# Mutating a nanobody against a DUF7661 protein

The target was a DUF7661 domain-containing protein from Gammaproteobacteria: MIRVNVFGRSMSVRRVGEEWQLFNESQTGMRSRVYEVVIPPELAEDQLLSYLDDIYHEQASAQHPEVRLESK

The starting binder was a nanobody: QLQLVESGGGLVQPGGSLRLSCEASGFTFSRYPMYWYRQAPGKQRELVAFILHSGLTGYADSVKGRFTISRDNAKNTVYLQMNSLRPEDTAIYYCVTQYARGGIISPYWGKGTPVTVSS

Here is the predicted structure of the unmutated complex.
């Protein structure tokens, strides 16, 4: 499970078999799966941040200019 | 209005080449990922290739080494160069993007361009 901050939005990505799964993370610890965003199974793990940046780039702001890994 | 218009499909012999084009309008093309999908009769749509705005590309295993995706941001156009074509490449090829509207990201599909590989 890779935790990411997508322009201020907490999300996570995990690999299950040959599929990437994307989740919204809530501040209560509840997570919900995001089905409408396609993550190609051919995408390498080190390309995930660039990929999410492209998909969600309209949400960029001065406060949140890029997609970042979240620390524990 | 967002539009994706594919062209360049046709009938070609095995071993031949085609170059597909997709002209995009109604959005800031250079900031969005572009995809080629295909659908053979009776089969599910499958991803063929993608290209990110950064220039990062990826390909389905079945086309690696034979197909090349590229983009020309000045012309708002994405291309698929298809070489060494095989009968199993026969399909309708679709240009696709994932575009945000009102905070909702959803895929947008072109009409498709048919490709037939047959002797």
């Amino acid at each position: 499970m890779i935790r990411v901050n997508v322009f201020g939005r907490s999300m996570s990505v995990r690999r299950v078999g040959e599929e990437w799964q994307l989740f919204n993370e809530s501040q209560t610890g509840m997570r919900s799966r995001v089905y409408e965003v396609v993550i190609p199974p051919e995408l390498a793990e080190d390309q995930l941040l660039s990929y999410l940046d492209d998909i969600y780039h309209e949400q960029a702001s001065a406060q949140h200019p890029e997609v970042r890994l979240e620390s524990k | 209005q967002l539009q994706l218009v594919e062209s360049g499909g046709g009938l070609v012999q095995p071993g031949g080449s085609l170059r597909l084009s997709c002209e995009a309008s109604g959005f800031t093309f250079s900031r969005y990922p572009m995809y080629w999908y295909r659908q053979a009769p009776g089969k599910q749509r499958e991803l063929v290739a993608f290209i990110l705005h950064s220039g990062l590309t990826g390909y389905a295993d079945s086309v690696k080494g034979r197909f090349t995706i590229s983009r020309d941001n000045a012309k708002n156009t994405v291309y698929l160069q298809m070489n060494s074509l095989r009968p199993e490449d026969t399909a309708i090829y679709y240009c696709v993007t994932q575009y945000a509207r009102g905070g909702i990201i959803s895929p947008y599909w072109g009409k498709g361009t048919p490709v037939t590989v047959s002797s």

The site combined a target loop stretch, including V37, V38, P40 and L43, with helical residues from Q47 to E58. It mixed nonpolar and aromatic side chains (Y51, I55, Y56) with acidic ones (D53, D54, E58).

Residues are numbered sequentially along each chain, without an antibody scheme. Each step mutated the incumbent, the best design so far, and was compared with it. All structures and binding outcomes were computed, and none was measured.

## Step 1: R31→L/Q98→V

R31→L/Q98→V was predicted to impair binding. Binder R31 had contacted target H57, while binder Q98 hydrogen-bonded to target Y51 and the V38 backbone. The mutant could not be placed reliably. Valine cannot make side-chain hydrogen bonds, a plausible cost, although neither mutation was isolated.

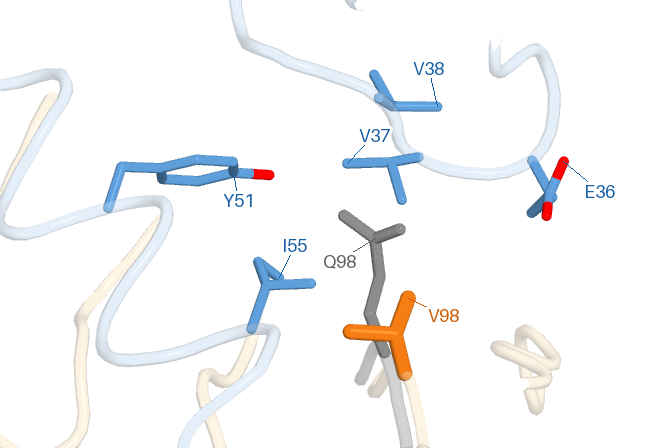
Q98→V near target V38, Y51 and I55, with the old side chain gray, the new one orange and target residues blue. Each close-up shows one of several predicted models, with close polar atoms joined by dashes; the text follows the consensus of the predictions, so the two can differ.

## Step 2: F50→V/I105→S

Computed binding went down with F50→V/I105→S. Binder F50 had rested on target P40 and L43, and binder I105 on target V37, I55 and Y56. No dependable model emerged, but both replacements probably left nonpolar surface uncovered.

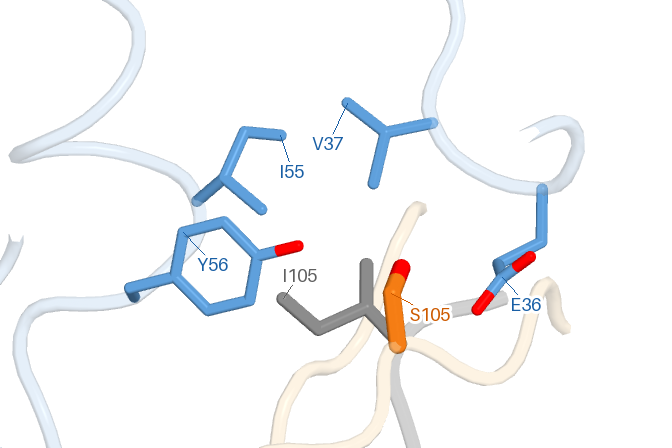
I105→S beside target V37, I55 and Y56.

## Step 3: P33→W/H53→Y

P33→W/H53→Y was computed to be unfavorable. Both original binder residues had touched target D54, with H53 also hydrogen-bonding to it. The new arrangement was uncertain, though tryptophan may have been too large for proline's place.

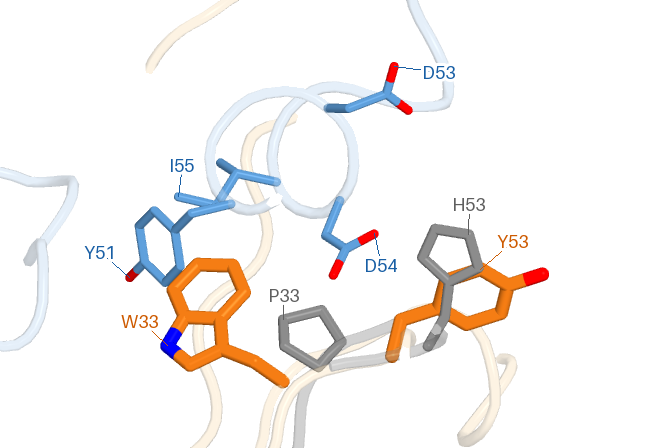
P33→W/H53→Y around target Y51, D53, D54 and I55.

## Step 4: P33→R/A100→K

P33→R/A100→K was predicted to be harmful. Binder P33 had sat against target D54, and binder A100 just reached target E58. Positive charges might seem suited to those acids, yet the complex could not be modelled with confidence. The long side chains may have lacked room.

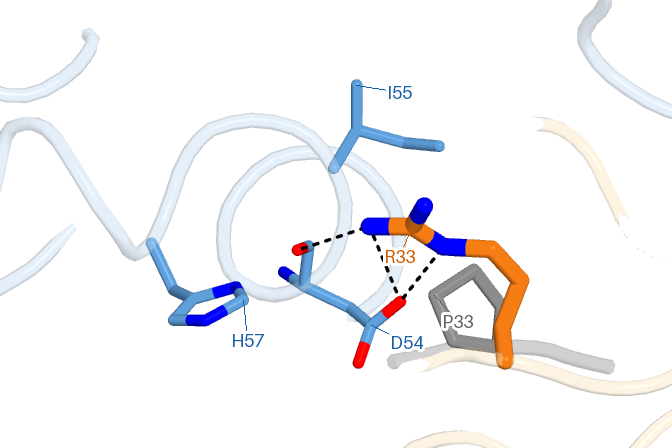
P33→R near target D54, I55 and H57.

## Step 5: R31→K/L56→I

R31→K/L56→I was predicted to be tolerated, with no real gain, so the starting design remained the incumbent. Lysine still lay against target H57 but lost the backbone hydrogen bond. Isoleucine only grazed target Q47, which leucine had contacted more fully. Preserving charge at one position and nonpolar character at the other probably limited the effect.

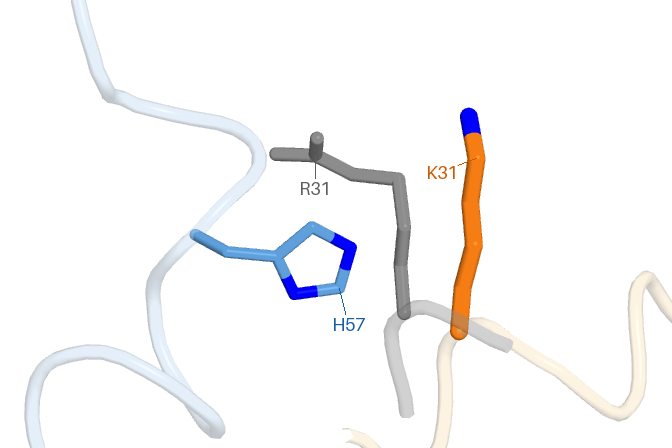
R31→K next to target H57.

## Step 6: H53→Y

H53→Y alone was predicted to be harmless but was not kept. Tyrosine retained the backbone hydrogen bond to target D54, gave up the side-chain one and reached target H57. A few contacts elsewhere lapsed. This neutral result pointed to P33→W as the likelier problem in step 3.

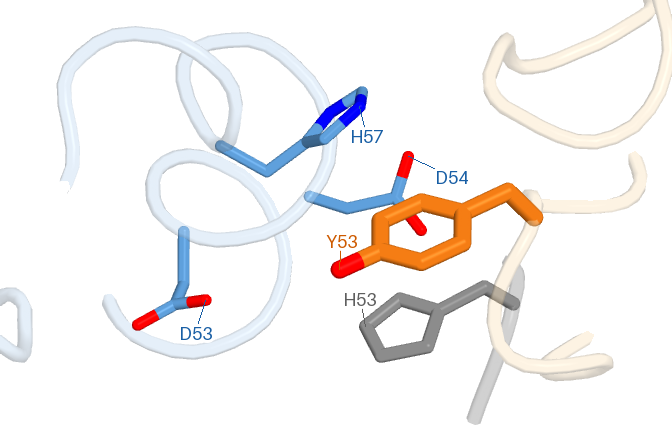
H53→Y with target D53, D54 and H57.

## Step 7: Y35→V

Y35→V was predicted to be damaging. This binder CDR1 tyrosine had hydrogen-bonded to target Y51. The mutant's placement was unresolved, but valine has neither the reach nor the hydroxyl, suggesting that the pairing of the two tyrosines mattered.

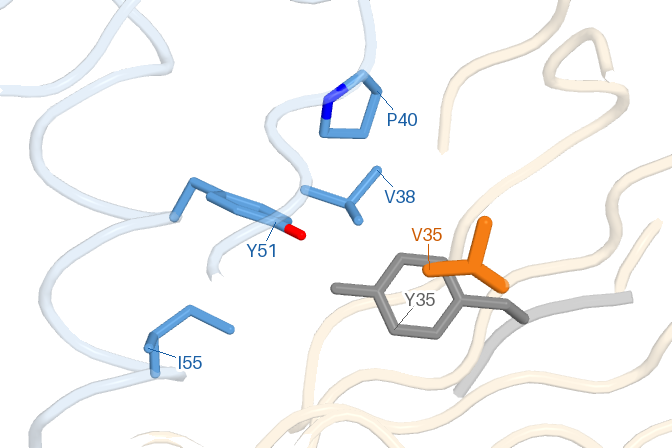
Y35→V near target V38, P40, Y51 and I55.

## Step 8: Y59→V

Computed binding went up with Y59→V, and this variant became the incumbent. The binder's CDR2 position 59 only brushed target E42, both before and after. Elsewhere, binder I105 traded contact with target I55 for target E36. These small shifts did not clearly explain the gain.

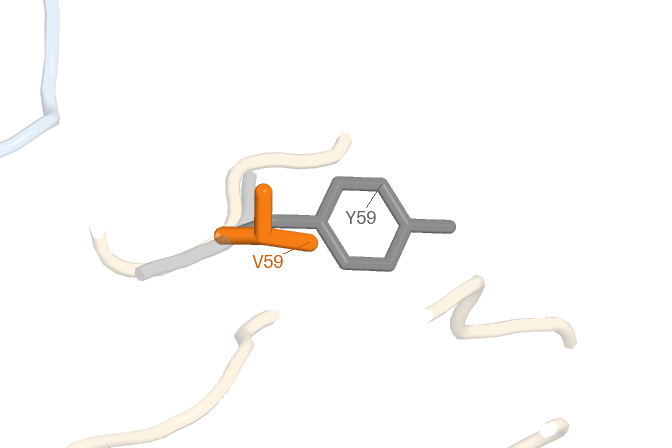
Y59→V, with no target residue close enough to be drawn.

## Step 9: F50→W/Q98→W

F50→W/Q98→W was computed to be strongly unfavorable. Binder F50 had covered target P40, E42 and L43, while binder Q98 bridged target V38 and Y51 with hydrogen bonds. No trustworthy complex resulted. The bulky rings may have crowded the interface and disrupted that bridge.

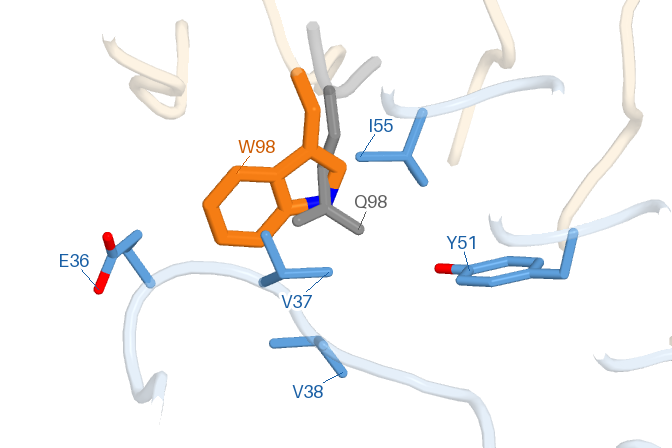
Q98→W among target V37, V38, Y51 and I55.

## Step 10: L52→V

L52→V was predicted to impair binding. In the binder's CDR2, leucine had spanned target S50, Y51 and D54. Valine kept the latter two but no longer reached S50, and binder Q98 lost contact with target I55. Leucine's extra carbon apparently helped fill the space against the helix.

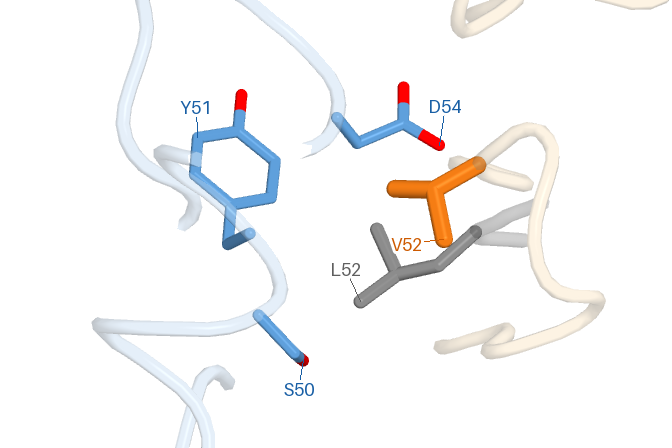
L52→V against target S50, Y51 and D54.

## Step 11: R31→Y

R31→Y lowered computed binding. The binder's CDR1 arginine had leaned on target H57, and tyrosine's contacts could not be established. Since the lysine variant was tolerated and the leucine variant was not, a flexible, positive side chain may suit this acidic neighborhood, though both carried second mutations.

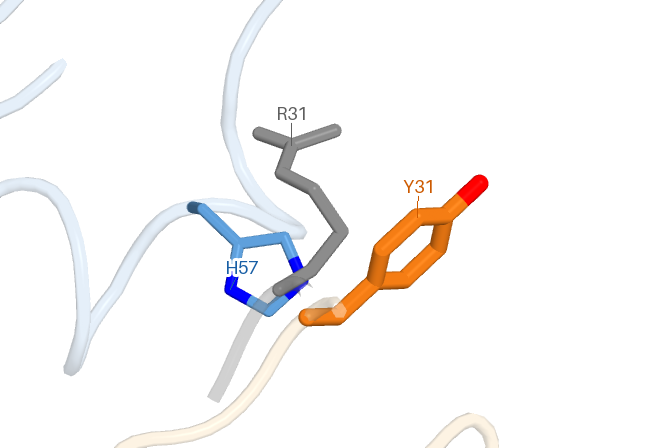
R31→Y beside target H57.

## Step 12: L52→Y/I105→R

L52→Y/I105→R was predicted to be severely damaging. Binder L52 had fitted against the target helix around Y51, and binder I105 against target E36, V37 and Y56. Without a reliable structure, excess bulk at 52 and a charge forced onto nonpolar surface at 105 both remained possible causes.

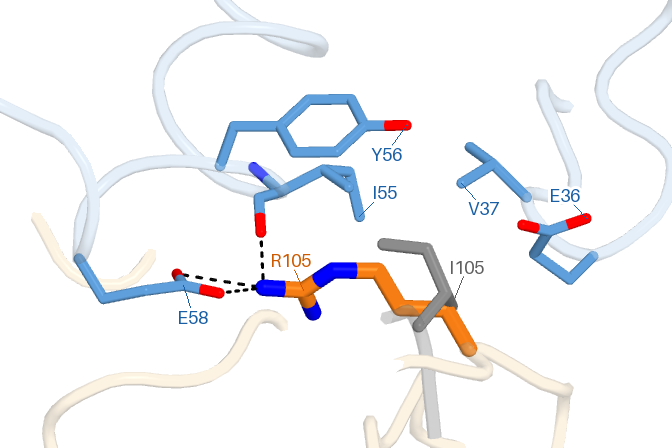
I105→R near target E36, V37, I55 and Y56.

## Step 13: F50→L

F50→L was computed to be unfavorable. Leucine kept this binder position's contacts with target P40 and L43 but lost E42. A new hydrogen bond from binder Q98 to the target E36 backbone did not compensate. Phenylalanine's broad, flat ring seemed to cover this loop better.

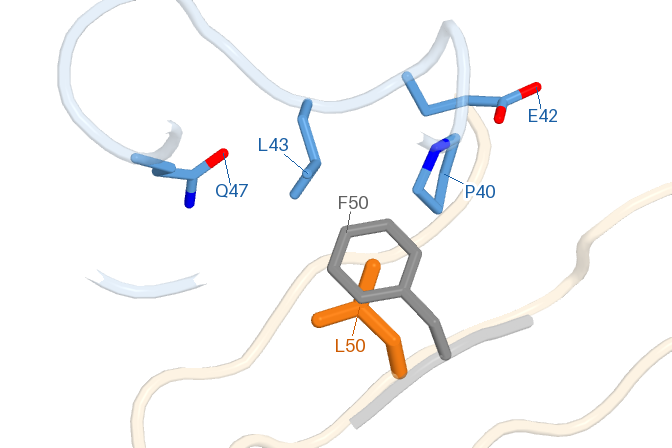
F50→L with target P40, E42, L43 and Q47.

## Step 14: H53→R/V59→R

H53→R/V59→R was predicted to be harmful. Binder R53 kept histidine's backbone hydrogen bond and formed salt bridges with target D53 and D54, while position 59 still only skimmed target E42. However, binder R31 and Y32 lost contact with target H57, as did binder P33 with target D54. The loosened CDR1 may have outweighed the salt bridges, or replacing V59 may have undone its benefit.

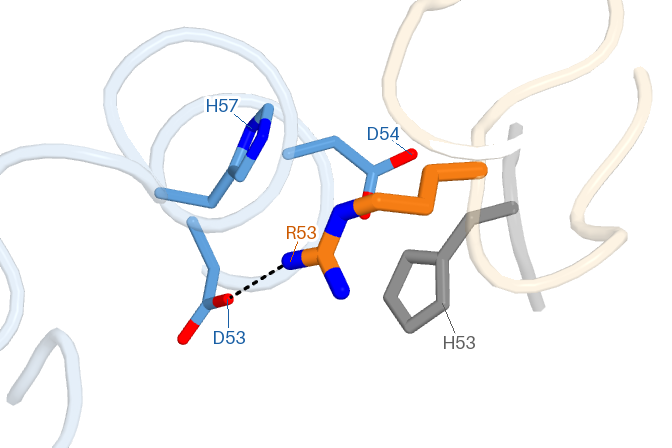
H53→R facing target D53, D54 and H57.

## Step 15: L52→N/A100→L

Computed binding fell sharply with L52→N/A100→L. Binder L52 had lain along target S50, Y51 and D54. In the incumbent, binder A100 nestled against target Y56 and shared a backbone-to-backbone hydrogen bond with target I55. The mutant's geometry was uncertain, but asparagine may have been too polar, or leucine too large for so close an approach.

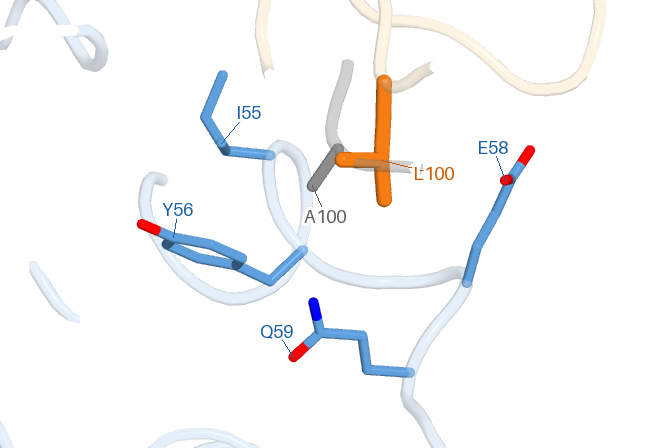
A100→L near target I55, Y56, E58 and Q59.

## Step 16: Y99→F/G103→K

Y99→F/G103→K was predicted to improve binding greatly, and both CDR3 mutations joined V59 in the incumbent. Binder Y99 had scarcely reached target I55, whereas F99 lay against target E58. Binder G103 had grazed target R9 and Q59, while K103 found no lasting partner. Binder G102 gained a backbone hydrogen bond to target Q59. Removing the hydroxyl may have let the loop settle differently, but this step alone could not assign credit.

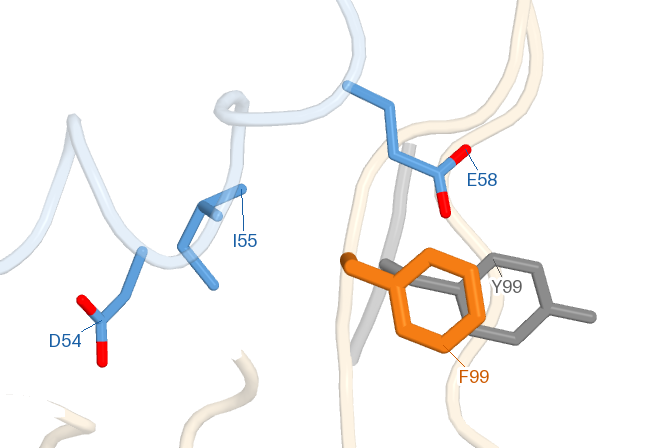
Y99→F beside target D54, I55 and E58.

## Step 17: K103→G/P107→I

K103→G/P107→I was predicted to be advantageous and was carried forward. Binder position 103 made no consistent target contact either way, but I107 lightly touched target E36 and V38, where proline had made no lasting contact. Binder Q98 gained contacts with target V37 and V38, binder R101 replaced F99 against target E58, and the new G102 bond lapsed. Isoleucine may have helped seat CDR3 on the target loop. Lysine's dispensability suggested that F99 drove the previous gain.

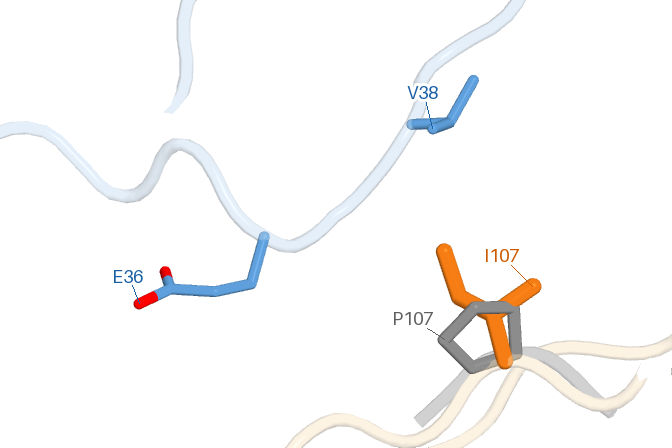
P107→I near target E36 and V38.

## Step 18: L56→S

L56→S was predicted to be helpful, giving a new incumbent. Binder L56 had made only marginal contact with target Q47, whereas serine hydrogen-bonded to it. The binder's T57 backbone also bonded to Q47, and binder F50 came into contact with it. Elsewhere, binder R31 gained a hydrogen bond to target H57, binder Y32 lost target H57 and E58, and binder L52 lost target D54. A small hydroxyl-bearing residue probably suited the glutamine's amide better than leucine or isoleucine did.

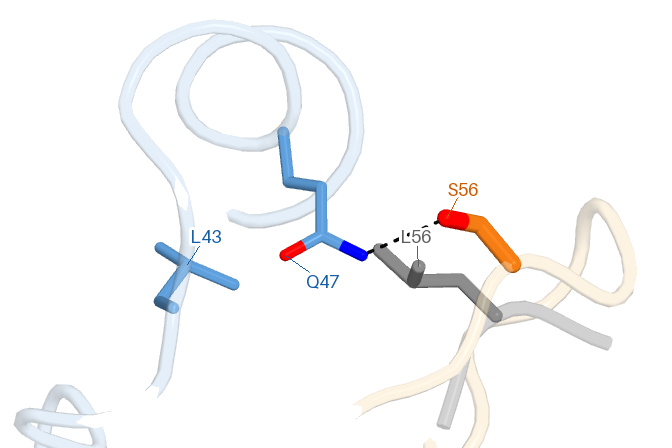
L56→S with target L43 and Q47.

## The best design

The best design carried L56→S/Y59→V/Y99→F/P107→I: QLQLVESGGGLVQPGGSLRLSCEASGFTFSRYPMYWYRQAPGKQRELVAFILHSGSTGVADSVKGRFTISRDNAKNTVYLQMNSLRPEDTAIYYCVTQFARGGIISIYWGKGTPVTVSS

Its predicted binding was far better than the starting design's, and its interface was modelled with confidence.

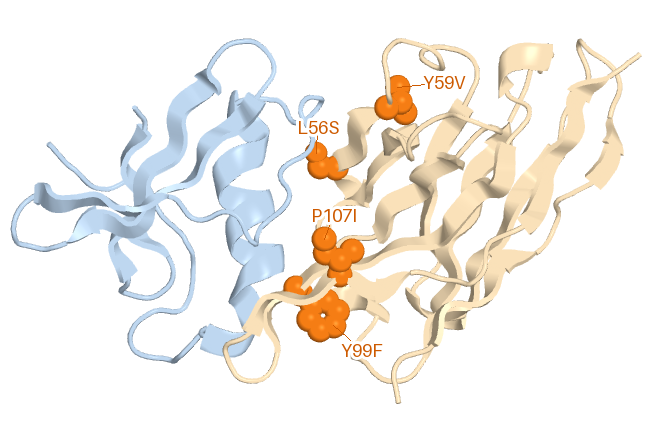
The final complex, with the target pale blue, the binder pale orange and side chains that differ from the start as orange spheres.

## What this target wants

Around target Y51, the predictions favored hydrogen-bonding partners: binder Y35, and binder Q98, which also reached the target V38 backbone. Nearby they favored nonpolar side chains of particular sizes, with phenylalanine at binder 50 over target P40 and L43, leucine at binder 52 along the helix, and isoleucine at binder 105 against target V37 and Y56.

Elsewhere on the binder, they favored serine at 56 to meet target Q47, valine at 59 for unclear reasons, and a positive residue at 31. Position 53 accepted histidine or tyrosine. Phenylalanine at 99, isoleucine at 107 and compact residues at 33 and 100 were also favored, though only on evidence from paired mutations.

The predictions argued against shrinking binder residues 35, 50 or 52, against pairs of mutations that put extra bulk at close-fitting positions, and against adding positive charge merely because a target acid lay nearby.